# Tuning an antibody Fv against a ribonuclease P protein

The target is the ribonuclease P protein component of Legionella pneumophila: MFAFKKAQRLLKKNDFDFVFESAKKITTEDFIFLFRENKLGYARLGLALSKKMIAKAHDRNRIKRLLRESFRHTNLPAVDIIILARPGLAKKTNLGINTKLNKTWEKLTSCYGK

The starting Fv, with heavy (HC) and light (LC) chains each numbered sequentially: VH: QVQLQESGPGLVKPSETLSLTCTVSGGAKMIASQRWTWIRQSPGKGLEWIGHITASGLTEYNPSLKSRLTISIDTSKTQFSLKLSSVTAADTAIYYCVRIDIVKTDDIWGQGTMVTVSS VL: DIQMTQSPSSLSASVGDRVTITCQASQDIMESLNWYQQKPGKAPKLLIYDASFLATGVPSRFSGSGSGTDFTFTISSLQPEDIATYFCQHTFTYPLAFGGGTKVEIK

Predicted starting complex, target first:
Amino acid sequence: MFAFKKAQRLLKKNDFDFVFESAKKITTEDFIFLFRENKLGYARLGLALSKKMIAKAHDRNRIKRLLRESFRHTNLPAVDIIILARPGLAKKTNLGINTKLNKTWEKLTSCYGK
Amino acid sequence: QVQLQESGPGLVKPSETLSLTCTVSGGAKMIASQRWTWIRQSPGKGLEWIGHITASGLTEYNPSLKSRLTISIDTSKTQFSLKLSSVTAADTAIYYCVRIDIVKTDDIWGQGTMVTVSS
Amino acid sequence: DIQMTQSPSSLSASVGDRVTITCQASQDIMESLNWYQQKPGKAPKLLIYDASFLATGVPSRFSGSGSGTDFTFTISSLQPEDIATYFCQHTFTYPLAFGGGTKVEIK
């Protein structure tokens, strides 16, 4: 539906701190989602996929692509979202990750009036 | 080492205001991911989350207490406080101040202070 | 608001026994659940975060599992120093809430 535009990216420390200051948190087997309502009318995404949790660069790049692709194809409320990796993620399949992401997007959206 | 210590009167009369201060020591830095939290524990209700404040002053309150509750923070003194108005015997509990970090997933608890509401 | 139902309220077991405590959330909280240990006269201590991860310095005999609404806390081999009350807590939405606690004693 939509491209993942530069304006939809959380990149700077101030953007991350904005979310951290008042975030709701959803924890799944694969990820931690921190999210906070914004006033922009659209969702934004930031990724914090550390080398500690995902050691190999090609695995980090694979997971980043999955998250960005899932985000841009989902109709989300106007929230800023930061995603953190949990241990063991690199060993999981794209299908398995995507299935749980879709469930998580639905749960996150339900926090804002469904 | 970061340490939290509760202080305030241990006895409060019904209908008055319970007031507690948590002093943070050990060179603590207050950052956005931290929740400066009050939790209480009573024989009747067990552990109850009261609410929290962030370093920027944003609060979340338990709806059951919200109408009587104020949490404040003074970052220059590295302190945060609890005021609970119109107290009854049901507010008798051990009150804990707690630093919760939602990113690093660690907790630092004070020792707790007993507050009794009695005539 | 999300209620946490914890069972049993108390249990008594022998040293070396496997101990299991359960916690049920009133709605799907995914894996947003912590377990705390409280020894008499002390503040609670975080043992398990995000359903299954051990906090720093916590012995490996402690474990957690579950997702959604049903969660389990296990002590694989009970030790004398594990006499305490154990609490679950969800971190899914405000207000945060604790389970009622499970008092664990040695026979």
């Amino acid at each position: 539906m939509f491209a993942f535009k530069k304006a939809q990216r959380l990149l700077k420390k101030n953007d991350f701190d904005f979310v951290f200051e008042s975030a709701k948190k959803i924890t799944t087997e694969d990820f931690i989602f921190l999210f906070r309502e914004n006033k922009l009318g659209y969702a934004r995404l930031g990724l914090a996929l550390s080398k500690k949790m995902i050691a190999k660069a090609h695995d980090r790049n694979r997971i980043k692509r999955l998250l960005r692709e899932s985000f841009r194809h989902t109709n989300l409320p106007a929230v800023d979202i930061i995603i953190l990796a949990r241990p063991g993620l690199a060993k999981k399949t794209n299908l398995g990750i995507n299935t749980k992401l879709n469930k998580t997007w639905e749960k996150l959206t339900s926090c804002y009036g469904k | 080492q970061v340490q939290l210590q509760e202080s305030g009167p241990g006895l409060v009369k019904p209908s008055e205001t319970l007031s507690l201060t948590c002093t943070v020591s050990g060179g603590a830095k207050m950052i956005a991911s931290q929740r400066w939290t009050w939790i209480r524990q009573s024989p009747g209700k067990g552990l109850e989350w009261i609410g929290h404040i962030t370093a920027s002053g944003l609060t979340e309150y338990n709806p059951s207490l919200k109408s009587r509750l104020t949490i404040s923070i003074d970052t220059s003194k590295t302190q945060f406080s609890l005021k609970l108005s119109s107290v009854t015997a049901a507010d008798t509990a051990i009150y804990y101040c707690v630093r919760i970090d939602i990113v690093k997933t660690d907790d630092i608890w004070g020792q707790g202070t007993m507050v009794t509401v009695s005539s | 608001d999300i209620q946490m139902t914890q069972s049993p309220s108390s249990l008594s077991a022998s040293v070396g026994d496997r101990v299991t405590i359960t916690c049920q959330a009133s709605q799907d909280i995914m894996e947003s659940l912590n377990w705390y240990q409280q020894k008499p006269g002390k503040a609670p201590k975080l043992l398990i975060y995000d359903a299954s991860f051990l906090a720093t310095g916590v012995p490996s005999r402690f474990s957690g599992s579950g997702s959604g609404t049903d969660f389990t806390f296990t002590i694989s081999s009970l030790q004398p120093e594990d006499i305490a009350t154990y609490f679950c807590q969800h971190t899914f939405t405000y207000p945060l809430a604790f389970g009622g606690g499970t008092k664990v004693e040695i026979k």

Every structure and every gain, loss or tie described here is computed, not measured.

## CDR-L1 beside target K25 and K107

The first mutant is LC E31D/S32Y. LC E31 lies along target T27, T28 and E29, hydrogen-bonding to their backbone, and LC S32 bonds to the backbone of T27. In the prediction, the pair renders the binder stickier toward the target, and it is kept.

LC D31 now forms a salt bridge with target K107, while LC Y32 rests on target K25 and bonds to its backbone. Heavy-chain contacts shift too, with HC R35 and S56 gaining hydrogen bonds to target E21. An acid and an aromatic ring are both plausible partners for lysine, but neither swap can be credited alone.

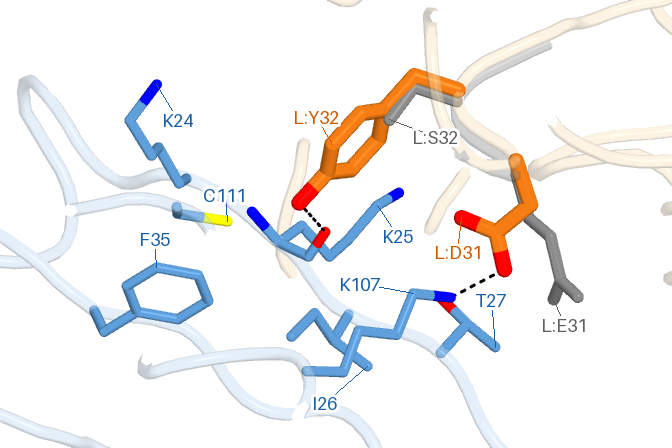
LC E31D/S32Y near target K25, T27 and K107, with the old binder laid onto the new pose, old side chains gray, new ones orange and target residues blue. Dashes in these pictures mark polar contacts in a single prediction; the text follows the consensus of the predictions, so the two can differ.

## Around target E21 and K25

HC T54V alters a threonine that only grazes target E21. The predicted direction for binding is upward, making this the best design so far.

Valine also just brushes E21, but HC L58 regains its packing there, while HC R35 loses its bond to the E21 backbone. Trading a hydroxyl for a methyl at similar size may help the loop settle; the direct contact explains little.

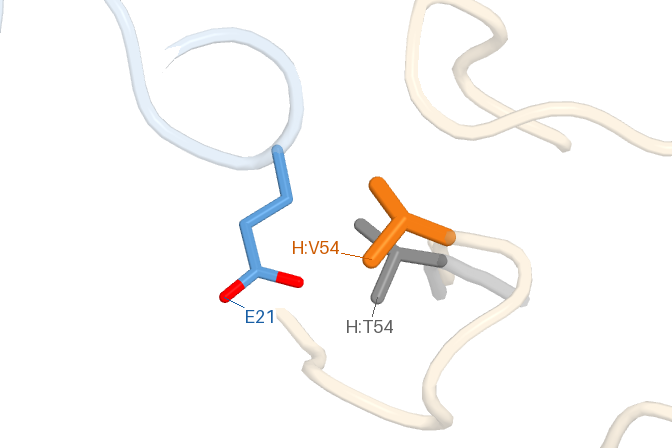
HC T54V beside target E21.

In HC T105K/LC D31A, the old threonine lightly touches target K25 and I32, and the aspartate pairs with target K107. According to the prediction, the mutant is worse at holding the target, so it is dropped.

HC K105 puts a positive charge near K25, and LC A31 gives up the salt bridge. HC A32 also loses its packing on target F20. Repulsion, lost attraction or both could be responsible.

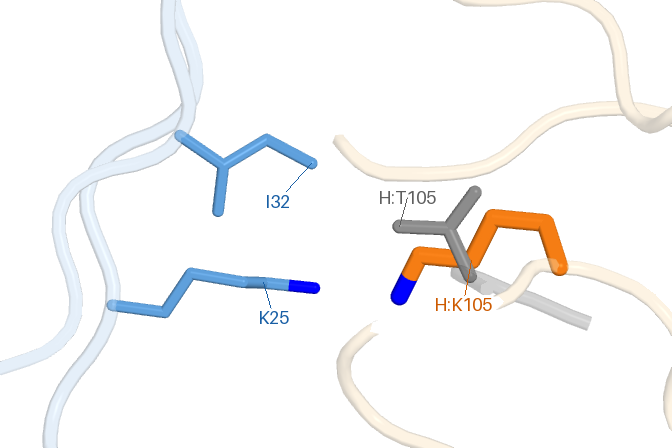
HC T105K with target K25 and I32.

HC L58Q/LC Y49F replaces a leucine lying against target E21 and a framework tyrosine hydrogen-bonded to target R86. The modelled binder is neither tighter nor looser, and the best design so far stands.

HC Q58 bonds to E21, while LC F49, lacking the hydroxyl, loses the bond to R86. The changes may cancel, or each may matter little.

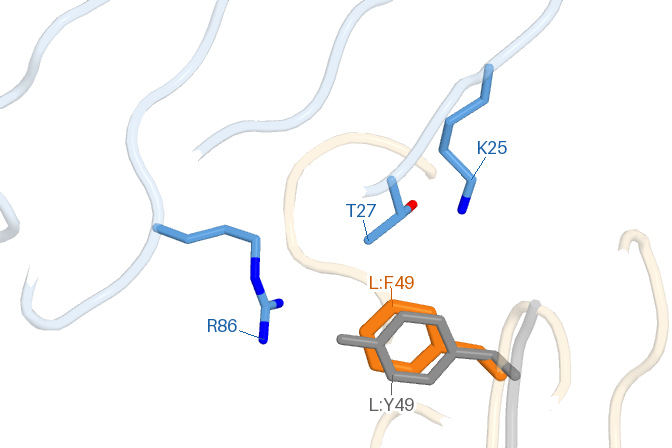
LC Y49F with target K25, T27 and R86.

HC S56N changes a serine that hydrogen-bonds to target E21. Computed binding worsens, and serine stays.

Asparagine keeps the bond and adds packing against E21, so the contacts do not explain the loss. Touching more of the target is no guarantee of a better fit.

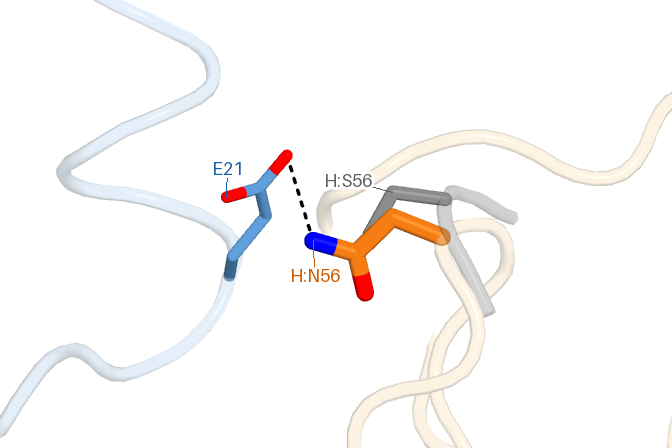
HC S56N beside target E21.

HC S56R replaces the same serine, again facing target E21. This mutant is expected to bind about as tightly as the best design so far and is not adopted.

Arginine packs against E21, forms a salt bridge with it and reaches target N14 with a hydrogen bond. The cost of ordering a long, charged side chain and stripping away its water may offset those gains.

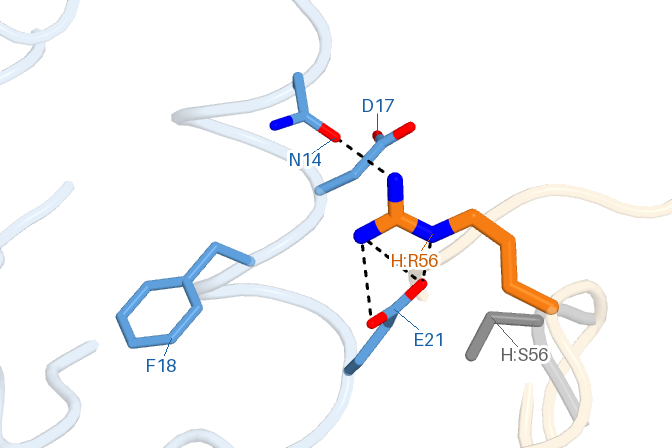
HC S56R among target N14, D17, F18 and E21.

HC V54R/S56Y changes both the valine skimming target E21 and the serine bonded to it. The pair leaves the modelled binder less sticky and is discarded.

HC R54 bonds to target S22 and the E21 backbone, and HC Y56 bonds to target K13 and D17. Meanwhile, HC A32 loses its packing on target F20, as does HC L58 on E21. The bulky newcomers may make their contacts by displacing their neighbors.

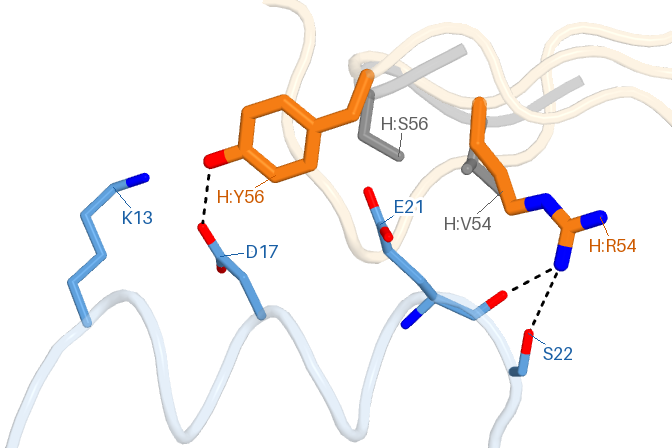
HC V54R/S56Y with target K13, D17, E21 and S22.

## From target F20 to the T27 strand

HC V103I/LC Y49N swaps a valine nestled against target F20 and L84, along with the tyrosine bonded to target R86. Predicted binding moves in neither direction, so neither swap is retained.

HC I103 extends its reach to target L34, and the HC I102 backbone gains a bond to target K25, but LC N49 loses the R86 bond. Added hydrophobic contact may balance that loss, though neither effect is isolated.

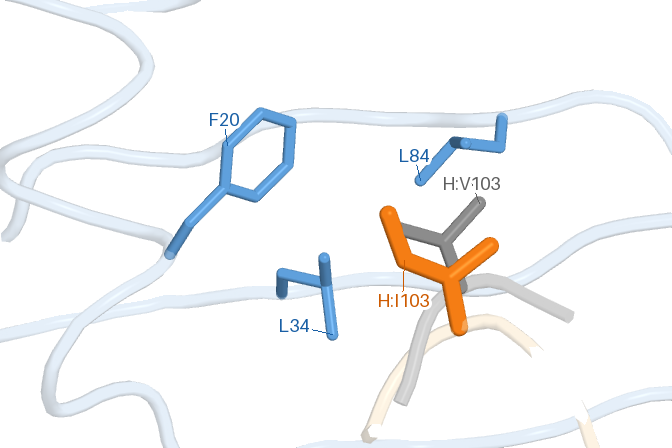
HC V103I with target F20, L34 and L84.

HC V54I adds one carbon to the valine at the fringe of target E21. The prediction makes this binder worse at holding the target, and valine remains.

Isoleucine now presses on E21, but HC S56 and L58 lose their contacts with it, and HC I102 comes away from target L34. Even a little extra bulk here seems to disturb the surrounding fit.

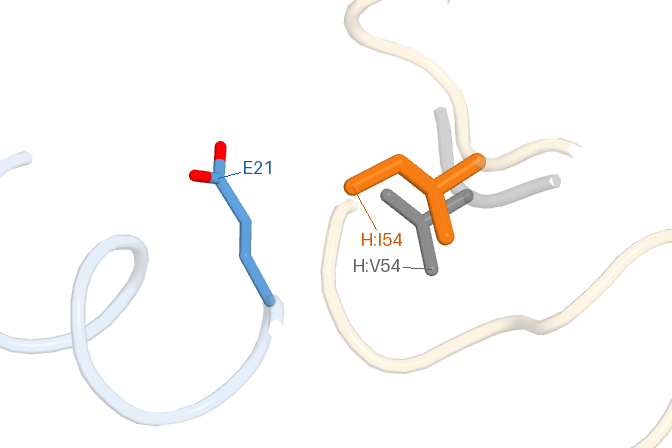
HC V54I beside target E21.

Next comes LC D50Q/F53Y. The aspartate forms a salt bridge with target K25 and a hydrogen bond with T27, while the phenylalanine covers target T27, T28 and R86. The mutant is a looser binder in the model and is set aside.

LC Q50 still bonds to T27 but has no charge to offer K25. LC Y53 bonds to the T27 backbone and stops packing on T28 and R86. Those losses apparently outweigh the new contacts, which include hydrogen bonds from the heavy chain to K25.

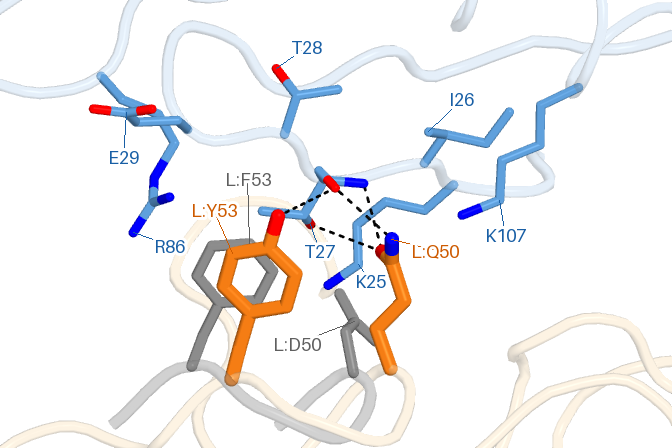
LC D50Q/F53Y with target K25, T27, T28 and R86.

HC S33I/V54L enlarges two residues that scarcely reach target F20 and E21, respectively. Predicted binding worsens, and the pair is rejected.

Each new side chain packs against its target neighbor, yet packing disappears between HC R35 and E21, HC V103 and F20, and LC Y32 and target K25. Crowding would fit the other enlargements at HC 54, although HC I33 may contribute.

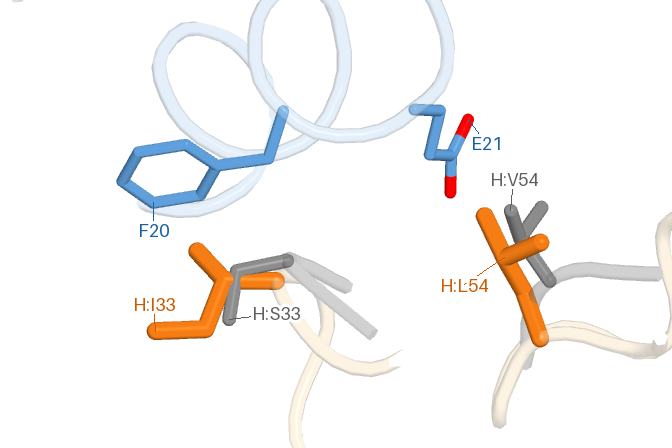
HC S33I/V54L with target F20 and E21.

## CDR-H3 and the light-chain loops

HC T105S/LC D31E trims the threonine hovering near target K25 and I32 and lengthens the acid paired with target K107. By prediction, this mutant may well bind more tightly than the best design so far, and both swaps are carried forward.

HC S105 and the backbone of HC I102 now both bond to K25. LC E31, the starting residue restored, keeps the K107 salt bridge. A closer approach to K25 or an easier reach to K107 could account for the gain.

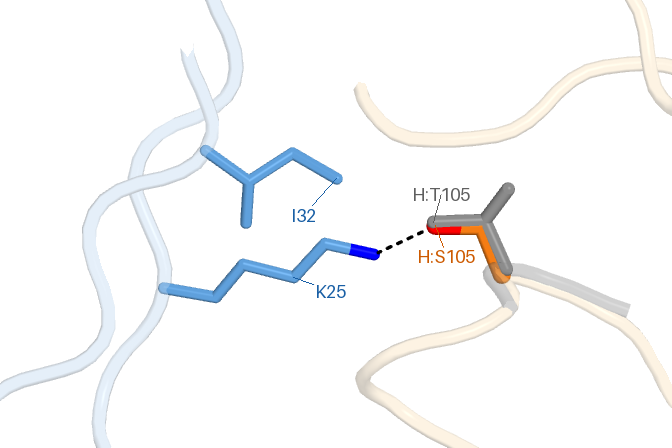
HC T105S with target K25 and I32.

HC S105T/LC D50E alters two partners of target K25: the hydrogen-bonded serine and the salt-bridged aspartate, which also bonds to target T27. The modelled binder is no more or less sticky, so the best design so far is unchanged.

Both K25 interactions survive, so serine is not essential for that hydrogen bond. LC E50 adds contacts with target I26 and the T27 backbone, while HC I102 loses target L34 and LC Y49 loses its bond to target R86. Preserving the negative charge may be why this pair is tolerated.

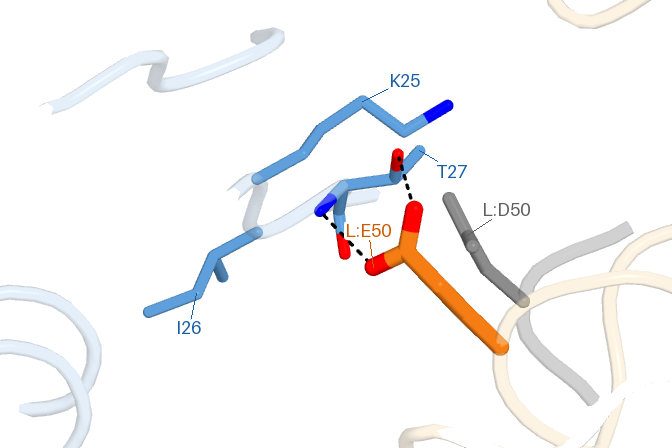
LC D50E with target K25, I26 and T27.

HC A32G/I102V removes a carbon from each of two residues. The alanine sits against target D17 and F20, and the isoleucine touches target L34 while its backbone bonds to target K25. Predicted binding heads sharply downward, and the mutant is dropped.

HC G32 hardly reaches the target, and HC V102 keeps L34 but loses the K25 bond. Lost packing, the missing bond and glycine's flexibility could all contribute.

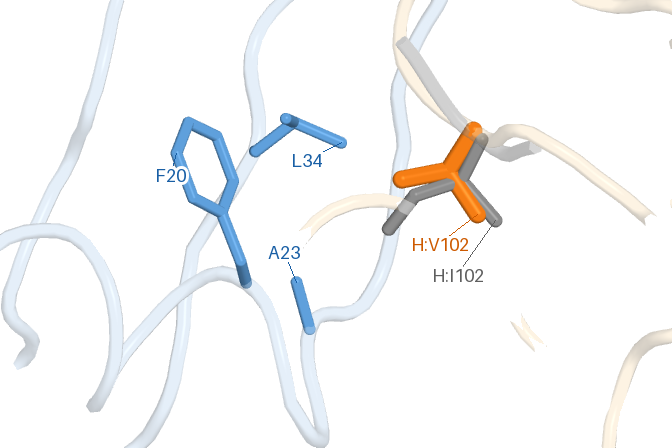
HC I102V with target F20, A23 and L34.

HC D107Q/LC T93N changes two residues with no lasting target contact. According to the prediction, the pair makes the binder better at holding the target, and it is kept.

Neither new residue makes a steady contact either, but the backbone of neighboring LC F92 gains a hydrogen bond to target K24. The effect is presumably indirect, perhaps through loop shape.

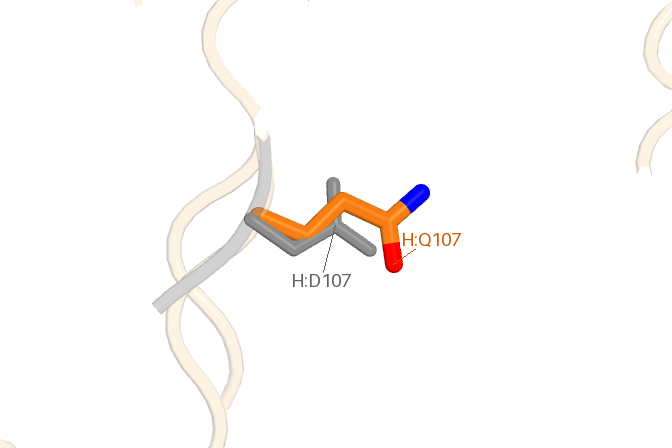
HC D107Q, with no target residue close enough to draw.

## The interface as a whole

The best design overall carries HC T54V/T105S/D107Q and LC S32Y/T93N. It is predicted to bind far better than the start, with a confidently modelled interface.

Its sequence is: VH: QVQLQESGPGLVKPSETLSLTCTVSGGAKMIASQRWTWIRQSPGKGLEWIGHIVASGLTEYNPSLKSRLTISIDTSKTQFSLKLSSVTAADTAIYYCVRIDIVKSDQIWGQGTMVTVSS VL: DIQMTQSPSSLSASVGDRVTITCQASQDIMEYLNWYQQKPGKAPKLLIYDASFLATGVPSRFSGSGSGTDFTFTISSLQPEDIATYFCQHTFNYPLAFGGGTKVEIK

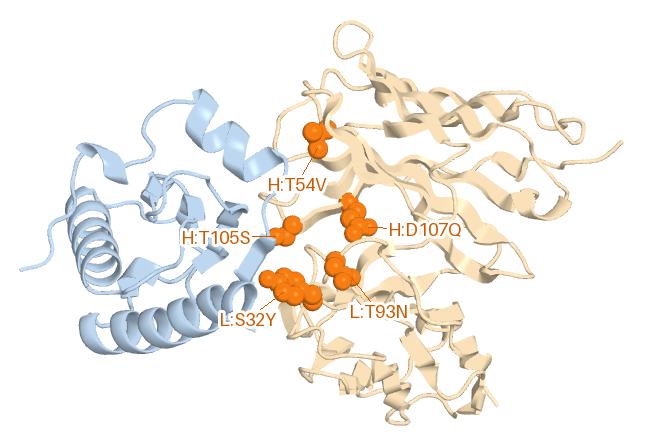
The whole final complex, with the target pale blue, the binder pale orange and side chains that differ from the start as orange spheres.

The predictions favor a binder that combines hydrophobic packing with partners for the target's lysines. HC A32, I102 and V103 supply nonpolar contact across target F20, L34 and L84. Acids at LC 31 and 50 meet target K107 and K25, and K25 is further held by LC Y32, the HC I102 backbone and a small hydroxyl side chain at HC 105. LC F53 lays an aromatic ring over target T27, T28 and R86. Most of these preferences are inferred from paired swaps.

Single swaps give the clearest guidance near target E21, where the predictions favor valine at HC 54 and find nothing tested better than serine at HC 56. They argue against more bulk at HC 54 and asparagine at HC 56. With less certainty about the individual cause, they also disfavor neutralizing either light-chain acid, placing a positive charge beside target K25, and shrinking HC A32 and I102 together.